# Designing a minibinder against Essential recombination function protein

Target, Essential recombination function protein: MPQFNLQDYETVADRLKRALKDHPDLRIVTHNITQQHDRAISTWVVYTEVFLNAQDQANKCPKATGLAFEVDGVGMAQKTSALETCETSSIGRALANMGYFGDKKASREEMSKTLKPATPKNYQAALENINDLEGLRALYLEAKQAKQSNELLDKIRAKADGLTGNTGKD

Starting binder: MSEEEIIRIVADVLRPEGVARVEIDDVEFGEDEDDEFAFADVTLYDKNGRKLTRARVFVLNGLAIVILH

Co-folded model of the target and the binder:
């Protein structure tokens, strides 16, 4: 067992158990897709593909995908690898996109966030209005998927660093 | 669950990635109330015996996680 917070792993493990029981030939493959510019800002990026069966995997037709990032030096890095946390988050998001939510994380707000906007998102306005770490991490991921500039990605990370108490150490 | 089962499952899932042989470097077996599972570190080889990469896997009835470094 990794040195992660056990409660975080229990949530993803519960989702994995349900998904594997429903789909006995399920394949879940994660990829470390971190680029050099991500490492320059102490960030890991992991991509997860979920395939229902061998045929879908051979055809490169994932049922769901998940993308996550994690930053080195956030408090949990002292006991666990940020990369391993990123892997867990990426898997959890892929499973959620297939409908496998953790019971304590399945909320009205979570379901509302799955609605797609009809127009391109104004990321600068979103950055100004999001003041919690989970929201900023979600914004970073969304902006990266939408191929937003590195300057915007850096601004999102800088605000997230401020929330973790890293602002006094540049 | 056995190391032979882990190797078979991992090789089957990773065949589309070009993996022909799987070697277990380390394995930890576990269980909770209803399920047996395993965590394993594996080394992956192609059909010519060349090392492709290492990966970490979680096995529960089927393969849940493969991390390609």

All structures and binding effects described here are computed predictions, and none has been measured.

## D32Q and L63H

Problem: What is the predicted effect of the binder changes D32Q and L63H on binding?

Solution: Positive, so this mutant becomes the parent. In the binder's fourth strand, L63 only grazes the target, whereas H63 settles against target L20. Loop residue 32 trades a faint contact with target K17 for one with E10. The histidine's fit may explain the gain, but neither change is tested alone.

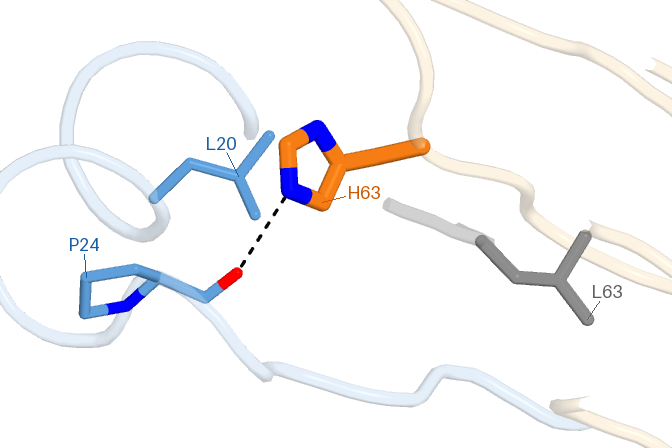
L63H beside target L20 and P24, with the old side chain gray, the new one orange and target residues blue. These views use one predicted model apiece and draw its polar contacts as dashes; the text goes by what most predictions agree on, which may be fewer bonds.

## A40W and I65M

Problem: Is the A40W/I65M mutant predicted to bind less well than the parent?

Solution: Yes, far less well, and the parent stays. No reliable complex emerges. In the parent, fourth-strand I65 nestles among target L16, I28 and I91, while second-strand A40 hardly reaches the target. Flexible methionine may fill that hydrophobic patch poorly, or tryptophan may crowd the binder's fold.

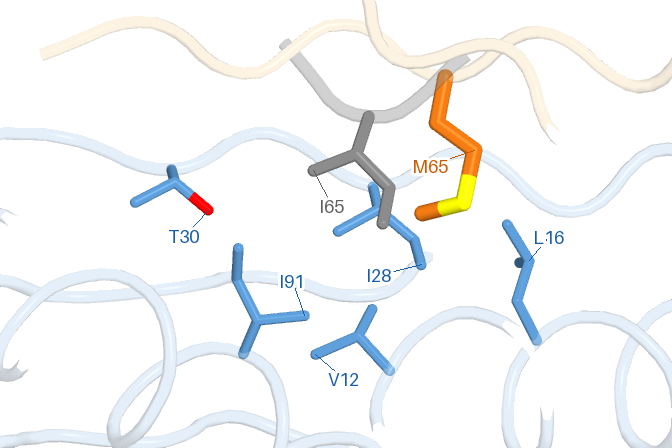
I65M laid onto the parent's pose, with target V12, L16, I28, T30 and I91.

## V13F and L68E

Problem: Does the V13F/L68E mutant hold the target more tightly?

Solution: Seemingly not; its predicted grip loosens, and the parent is kept. The mutant's placement is uncertain. The parent's helical V13 makes a backbone hydrogen bond to target Q57. Its fourth-strand L68 covers target V29 and pairs with the T30 and N32 backbone. Glutamate probably suits that nonpolar contact badly, though phenylalanine's bulk could also hurt.

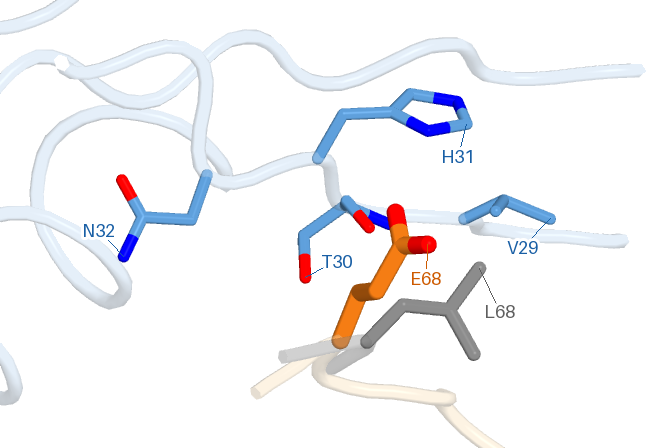
L68E with target V29, T30, H31 and N32.

## D26Y and I65G

Problem: How do D26Y and I65G affect predicted binding?

Solution: Very negatively, so both are dropped. No dependable pose remains. The parent's first-strand D26 touches target M1 and P2 and hydrogen-bonds to the M1 backbone. Glycine at 65 removes the side chain that meets target L16, I28 and I91, and it favors strands poorly. Either loss could matter.

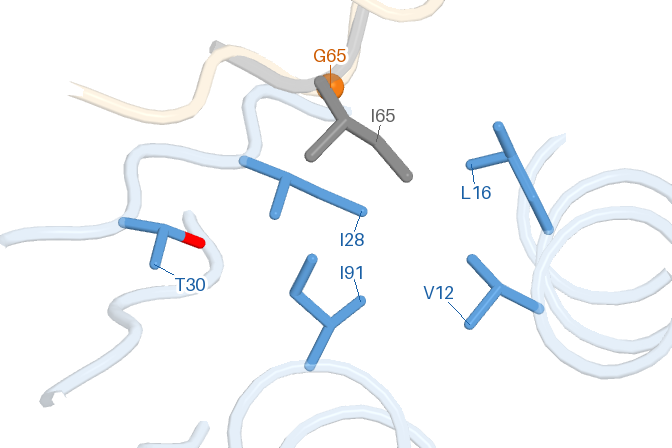
I65G laid onto the parent's pose, with target V12, L16, I28, T30 and I91.

## T53Q and H69R

Problem: Is the T53Q/H69R mutant expected to bind less well than the parent?

Solution: No, it is predicted to bind better and becomes the parent. At the binder's tail, H69 merely brushes target N32, but the longer, positive R69 forms a salt bridge with target E87. That is the likelier cause, since third-strand residue 53 makes no lasting contact before or after.

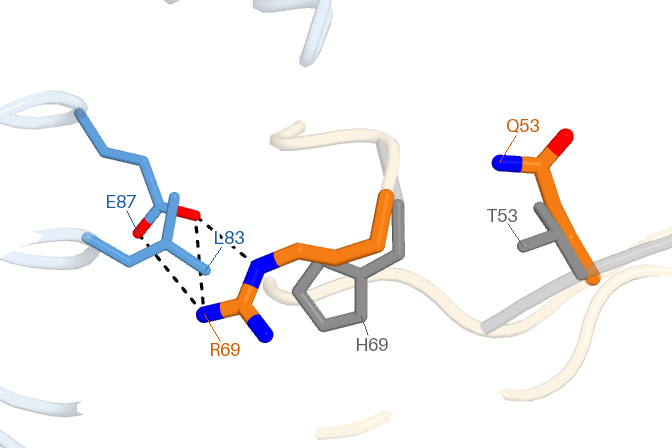
H69R and T53Q, with target L83 and E87.

## A64K and I67V

Problem: Does the A64K/I67V mutant grip the target more firmly?

Solution: Seemingly not; the predicted grip is far weaker, and the parent stands. The mutant finds no convincing pose. Both changes lie in the strand that pairs with the target. Valine shortens I67, which rests on target T30, E87 and I91, possibly leaving a gap. Lysine adds length and charge where A64 just skims target I28.

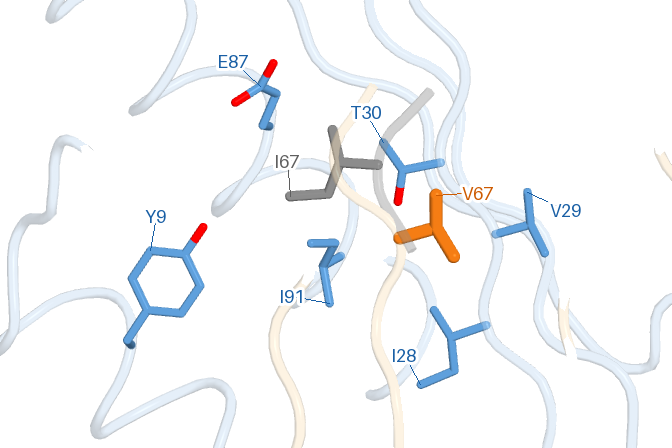
I67V laid onto the parent's pose, with target Y9, I28, V29, T30, E87 and I91.

## L60I and L68W

Problem: What is the computed effect of L60I and L68W on binding?

Solution: Strongly negative, so neither is kept. The complex cannot be placed reliably. The parent's third-strand L60 lies against A13, L16 and K17 on a target helix, and L68 covers target V29. Isoleucine branches closer to the backbone and tryptophan is much larger, so either might spoil the fit.

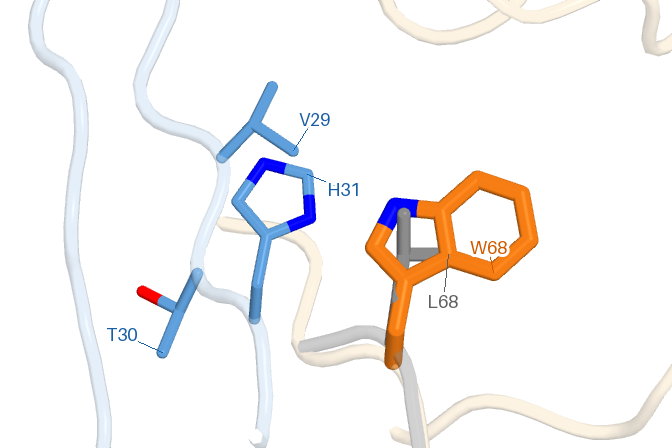
L68W with target V29, T30 and H31.

## F39V and I67F

Problem: Is the F39V/I67F mutant predicted to bind less well than the parent?

Solution: No, better, and it is the new parent. F67 retains isoleucine's contacts with target T30, E87 and I91 and also reaches Y9. Second-strand V39 touches target F4, L6 and Y9, just as F39 does. The ring at 67 plausibly fills spare room, perhaps helped by the smaller residue at 39.

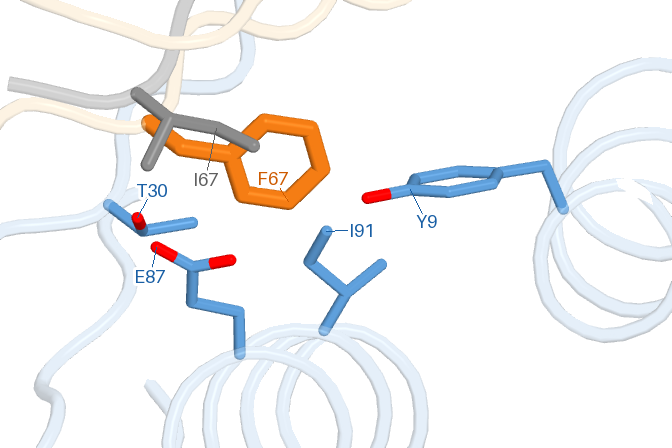
I67F with target Y9, T30, E87 and I91.

## P16S and H63F

Problem: Does the P16S/H63F mutant hold on more tightly?

Solution: Seemingly not; its modelled grip loosens, and the parent remains. F63 spreads over target L16, L20, L26, R27 and I28 but forfeits histidine's hydrogen bond to the target P24 backbone. In the binder's helix, S16 only grazes target Q57, where proline sits snugly. The wider hydrophobic contact apparently fails to offset the losses.

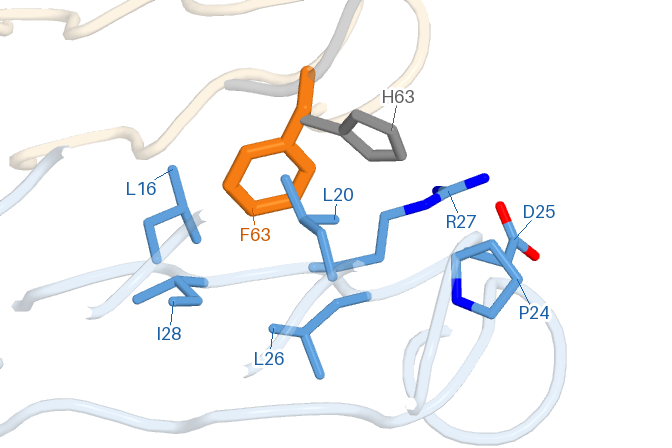
H63F with target L16, L20, P24, D25, L26, R27 and I28.

## V39F and R56A

Problem: How do V39F and R56A affect predicted binding?

Solution: Negatively, so the parent is retained. Third-strand R56 hydrogen-bonds to target Y9 and forms a salt bridge with E84; alanine keeps only its contact with target F4. Those lost bonds are the likelier cause, as residue 39 touches the same target residues either way.

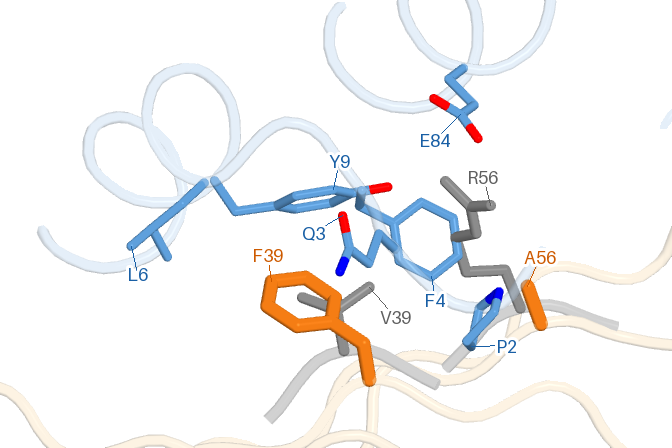
V39F and R56A, with target P2, Q3, F4, L6, Y9 and E84.

## I9L and F37E

Problem: Should the I9L/F37E mutant bind less well than the parent?

Solution: No, it is predicted to bind better and takes over as parent. The contacts do not explain this. Second-strand F37 leans on target L6, Y9 and E10, while E37 gives that up and brings a like charge near E10. Helical residue 9 makes no steady target contact in either form.

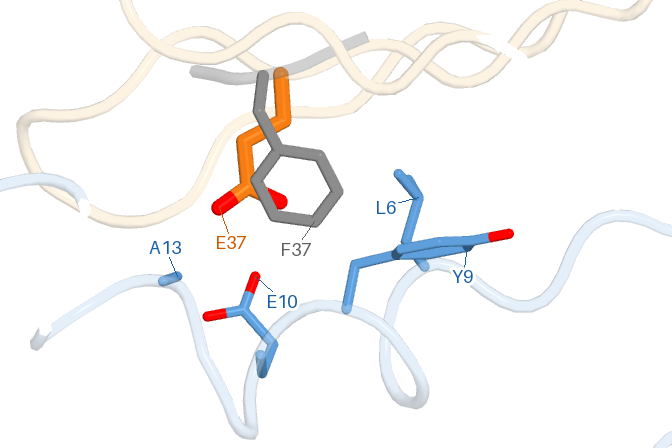
F37E with target L6, Y9, E10 and A13.

## E37S and N61F

Problem: Does the E37S/N61F mutant cling more tightly?

Solution: Seemingly not; predicted binding is far weaker, and both changes are discarded. S37 removes the like-charge pairing with target E10. In a binder loop, N61 scarcely meets target K17, whereas F61 covers A13, L16, K17 and L20. However, binder D35 loses its salt bridge to K17 and binder V39 leaves target L6, so the ring may unsettle neighboring contacts.

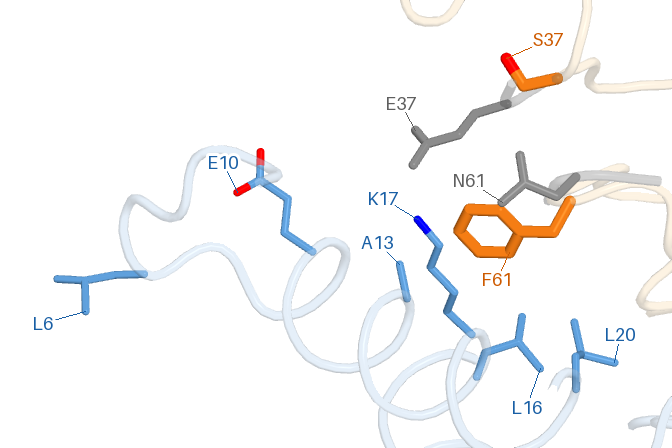
N61F and E37S, with target L6, E10, A13, L16, K17 and L20.

## L60I and V66G

Problem: What effect are L60I and V66G predicted to have on binding?

Solution: A strongly negative one, leaving the parent in place. Fourth-strand V66 makes backbone hydrogen bonds with target I28 and T30; with glycine they vanish and the binder shifts. Glycine's flexibility probably undermines the strand pairing. I60 adds target L16 to leucine's K17 contact, but both mutants carrying it fare badly, so it may share the blame.

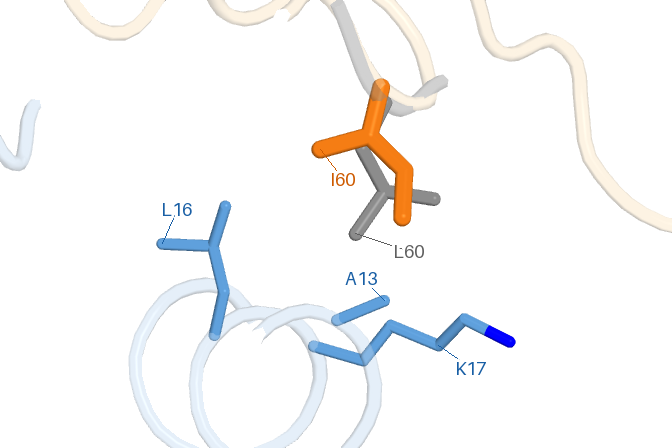
L60I with target A13, L16 and K17.

## A40F and R69L

Problem: Is the A40F/R69L mutant computed to bind less well than the parent?

Solution: Yes, much less well, so the parent stays. No trustworthy pose forms. In this parent, A40 only brushes target F4 and R69 only brushes target N32, so lost contacts explain little. Position 40 may lack room for a ring, as A40W also suggests, and leucine cannot restore the earlier salt bridge to target E87.

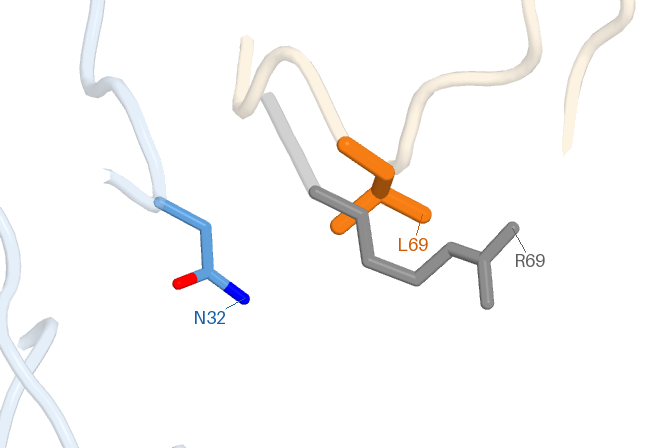
R69L with target N32.

## N61D and V66T

Problem: Does the N61D/V66T mutant hold the target more firmly?

Solution: Seemingly not; its predicted hold is far looser, and the mutant is set aside. T66 preserves the backbone bonds to target I28 and T30, but its hydroxyl may be unwelcome in valine's surroundings. D61 loses asparagine's faint contact with target K17, and binder D35 loses its salt bridge there.

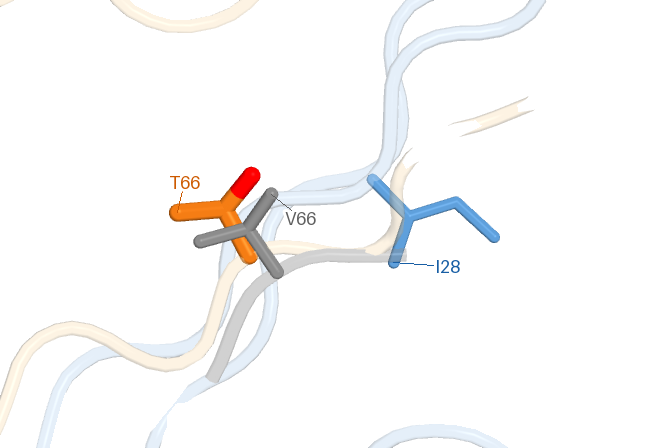
V66T with target I28.

## A38F and F67L

Problem: What is the modelled effect of A38F and F67L on binding?

Solution: Sharply negative, so neither carries forward. L67 still touches target T30 and E87 but loses Y9 and I91, suggesting it underfills the space phenylalanine occupies. Second-strand F38 makes no stable contact where alanine skims target L6, and its bulk may also cost something.

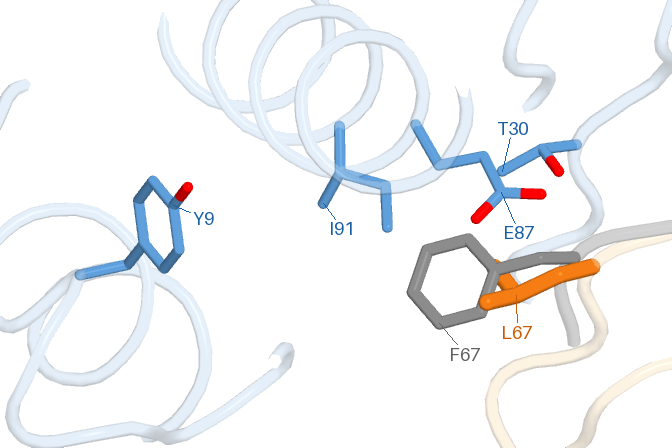
F67L with target Y9, T30, E87 and I91.

## F58L and N61D

Problem: Is the F58L/N61D mutant expected to bind less well than the parent?

Solution: No, it is predicted to bind better and becomes the parent. Third-strand L58 keeps phenylalanine's contact with target Y9 but releases L16. D61 now rests against target K17, a suitable partner for an acid, and binder E37 replaces D35 in bridging to that lysine. Since N61D also appears in a poor mutant, its value probably depends on the accompanying change.

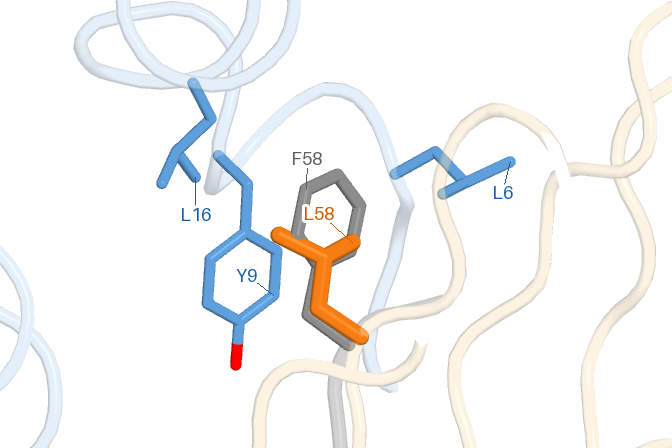
F58L with target L6, Y9 and L16.

## R56N and F67I

Problem: Does the R56N/F67I mutant hold on to the target more tightly?

Solution: Seemingly not; the predicted grip is far weaker, and the parent is kept. No credible pose survives. Asparagine is uncharged and probably too short to replace R56's bonds to target Y9 and E84. Isoleucine, tolerated at 67 earlier, lacks the ring that reaches target Y9. Weakening both contacts with that tyrosine may be especially costly.

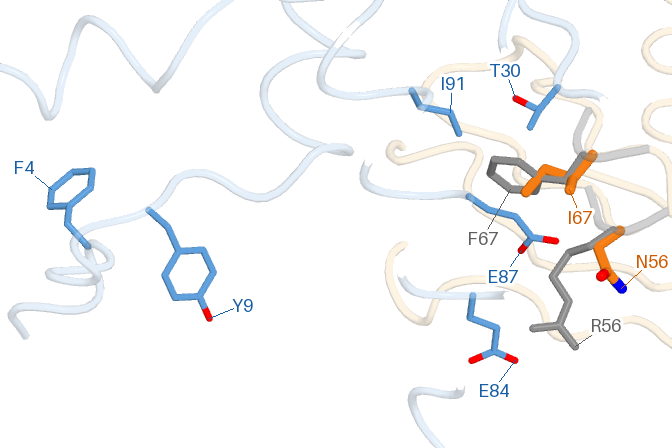
F67I and R56N, with target F4, Y9, T30, E84, E87 and I91.

## The best design

The F58L/N61D mutant is the overall best, with a confidently modelled interface and far better predicted binding than the start. It carries I9L, D32Q, F37E, F39V, T53Q, F58L, N61D, L63H, I67F and H69R.

Final binder: MSEEEIIRLVADVLRPEGVARVEIDDVEFGEQEDDEEAVADVTLYDKNGRKLQRARVLVLDGHAIVFLR

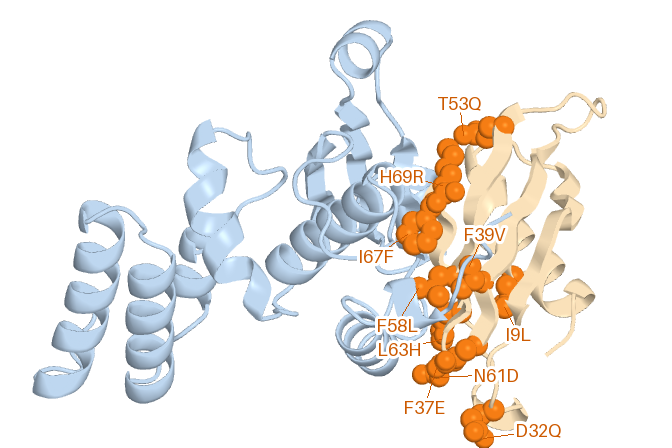
The final complex, with the target pale blue, the binder pale orange and side chains differing from the start as orange spheres.

## What this target wants

The predictions favor a binder strand whose V66 and L68 pair with the backbone of target I28, T30 and N32. Its side chains are best kept hydrophobic: isoleucine at 65 against target I28, valine at 66, leucine at 68 over target V29, and phenylalanine at 67 among target Y9, T30, E87 and I91. Nearby, binder V39, L58 and L60 cover the target's surface from F4 to K17.

Around this core, the predictions favor matched polar groups: arginines at binder 56 and 69 for target E84 and E87, histidine at 63 for the target P24 backbone, and acids at 37 and 61 near target K17.

They disfavor glycine at binder 65 or 66, polar replacements at 66 or 68, isoleucine at 60, shorter side chains at 56 or 67, and rings at 38, 40 or 61. Because every mutant pairs two changes, each of these preferences is an inference.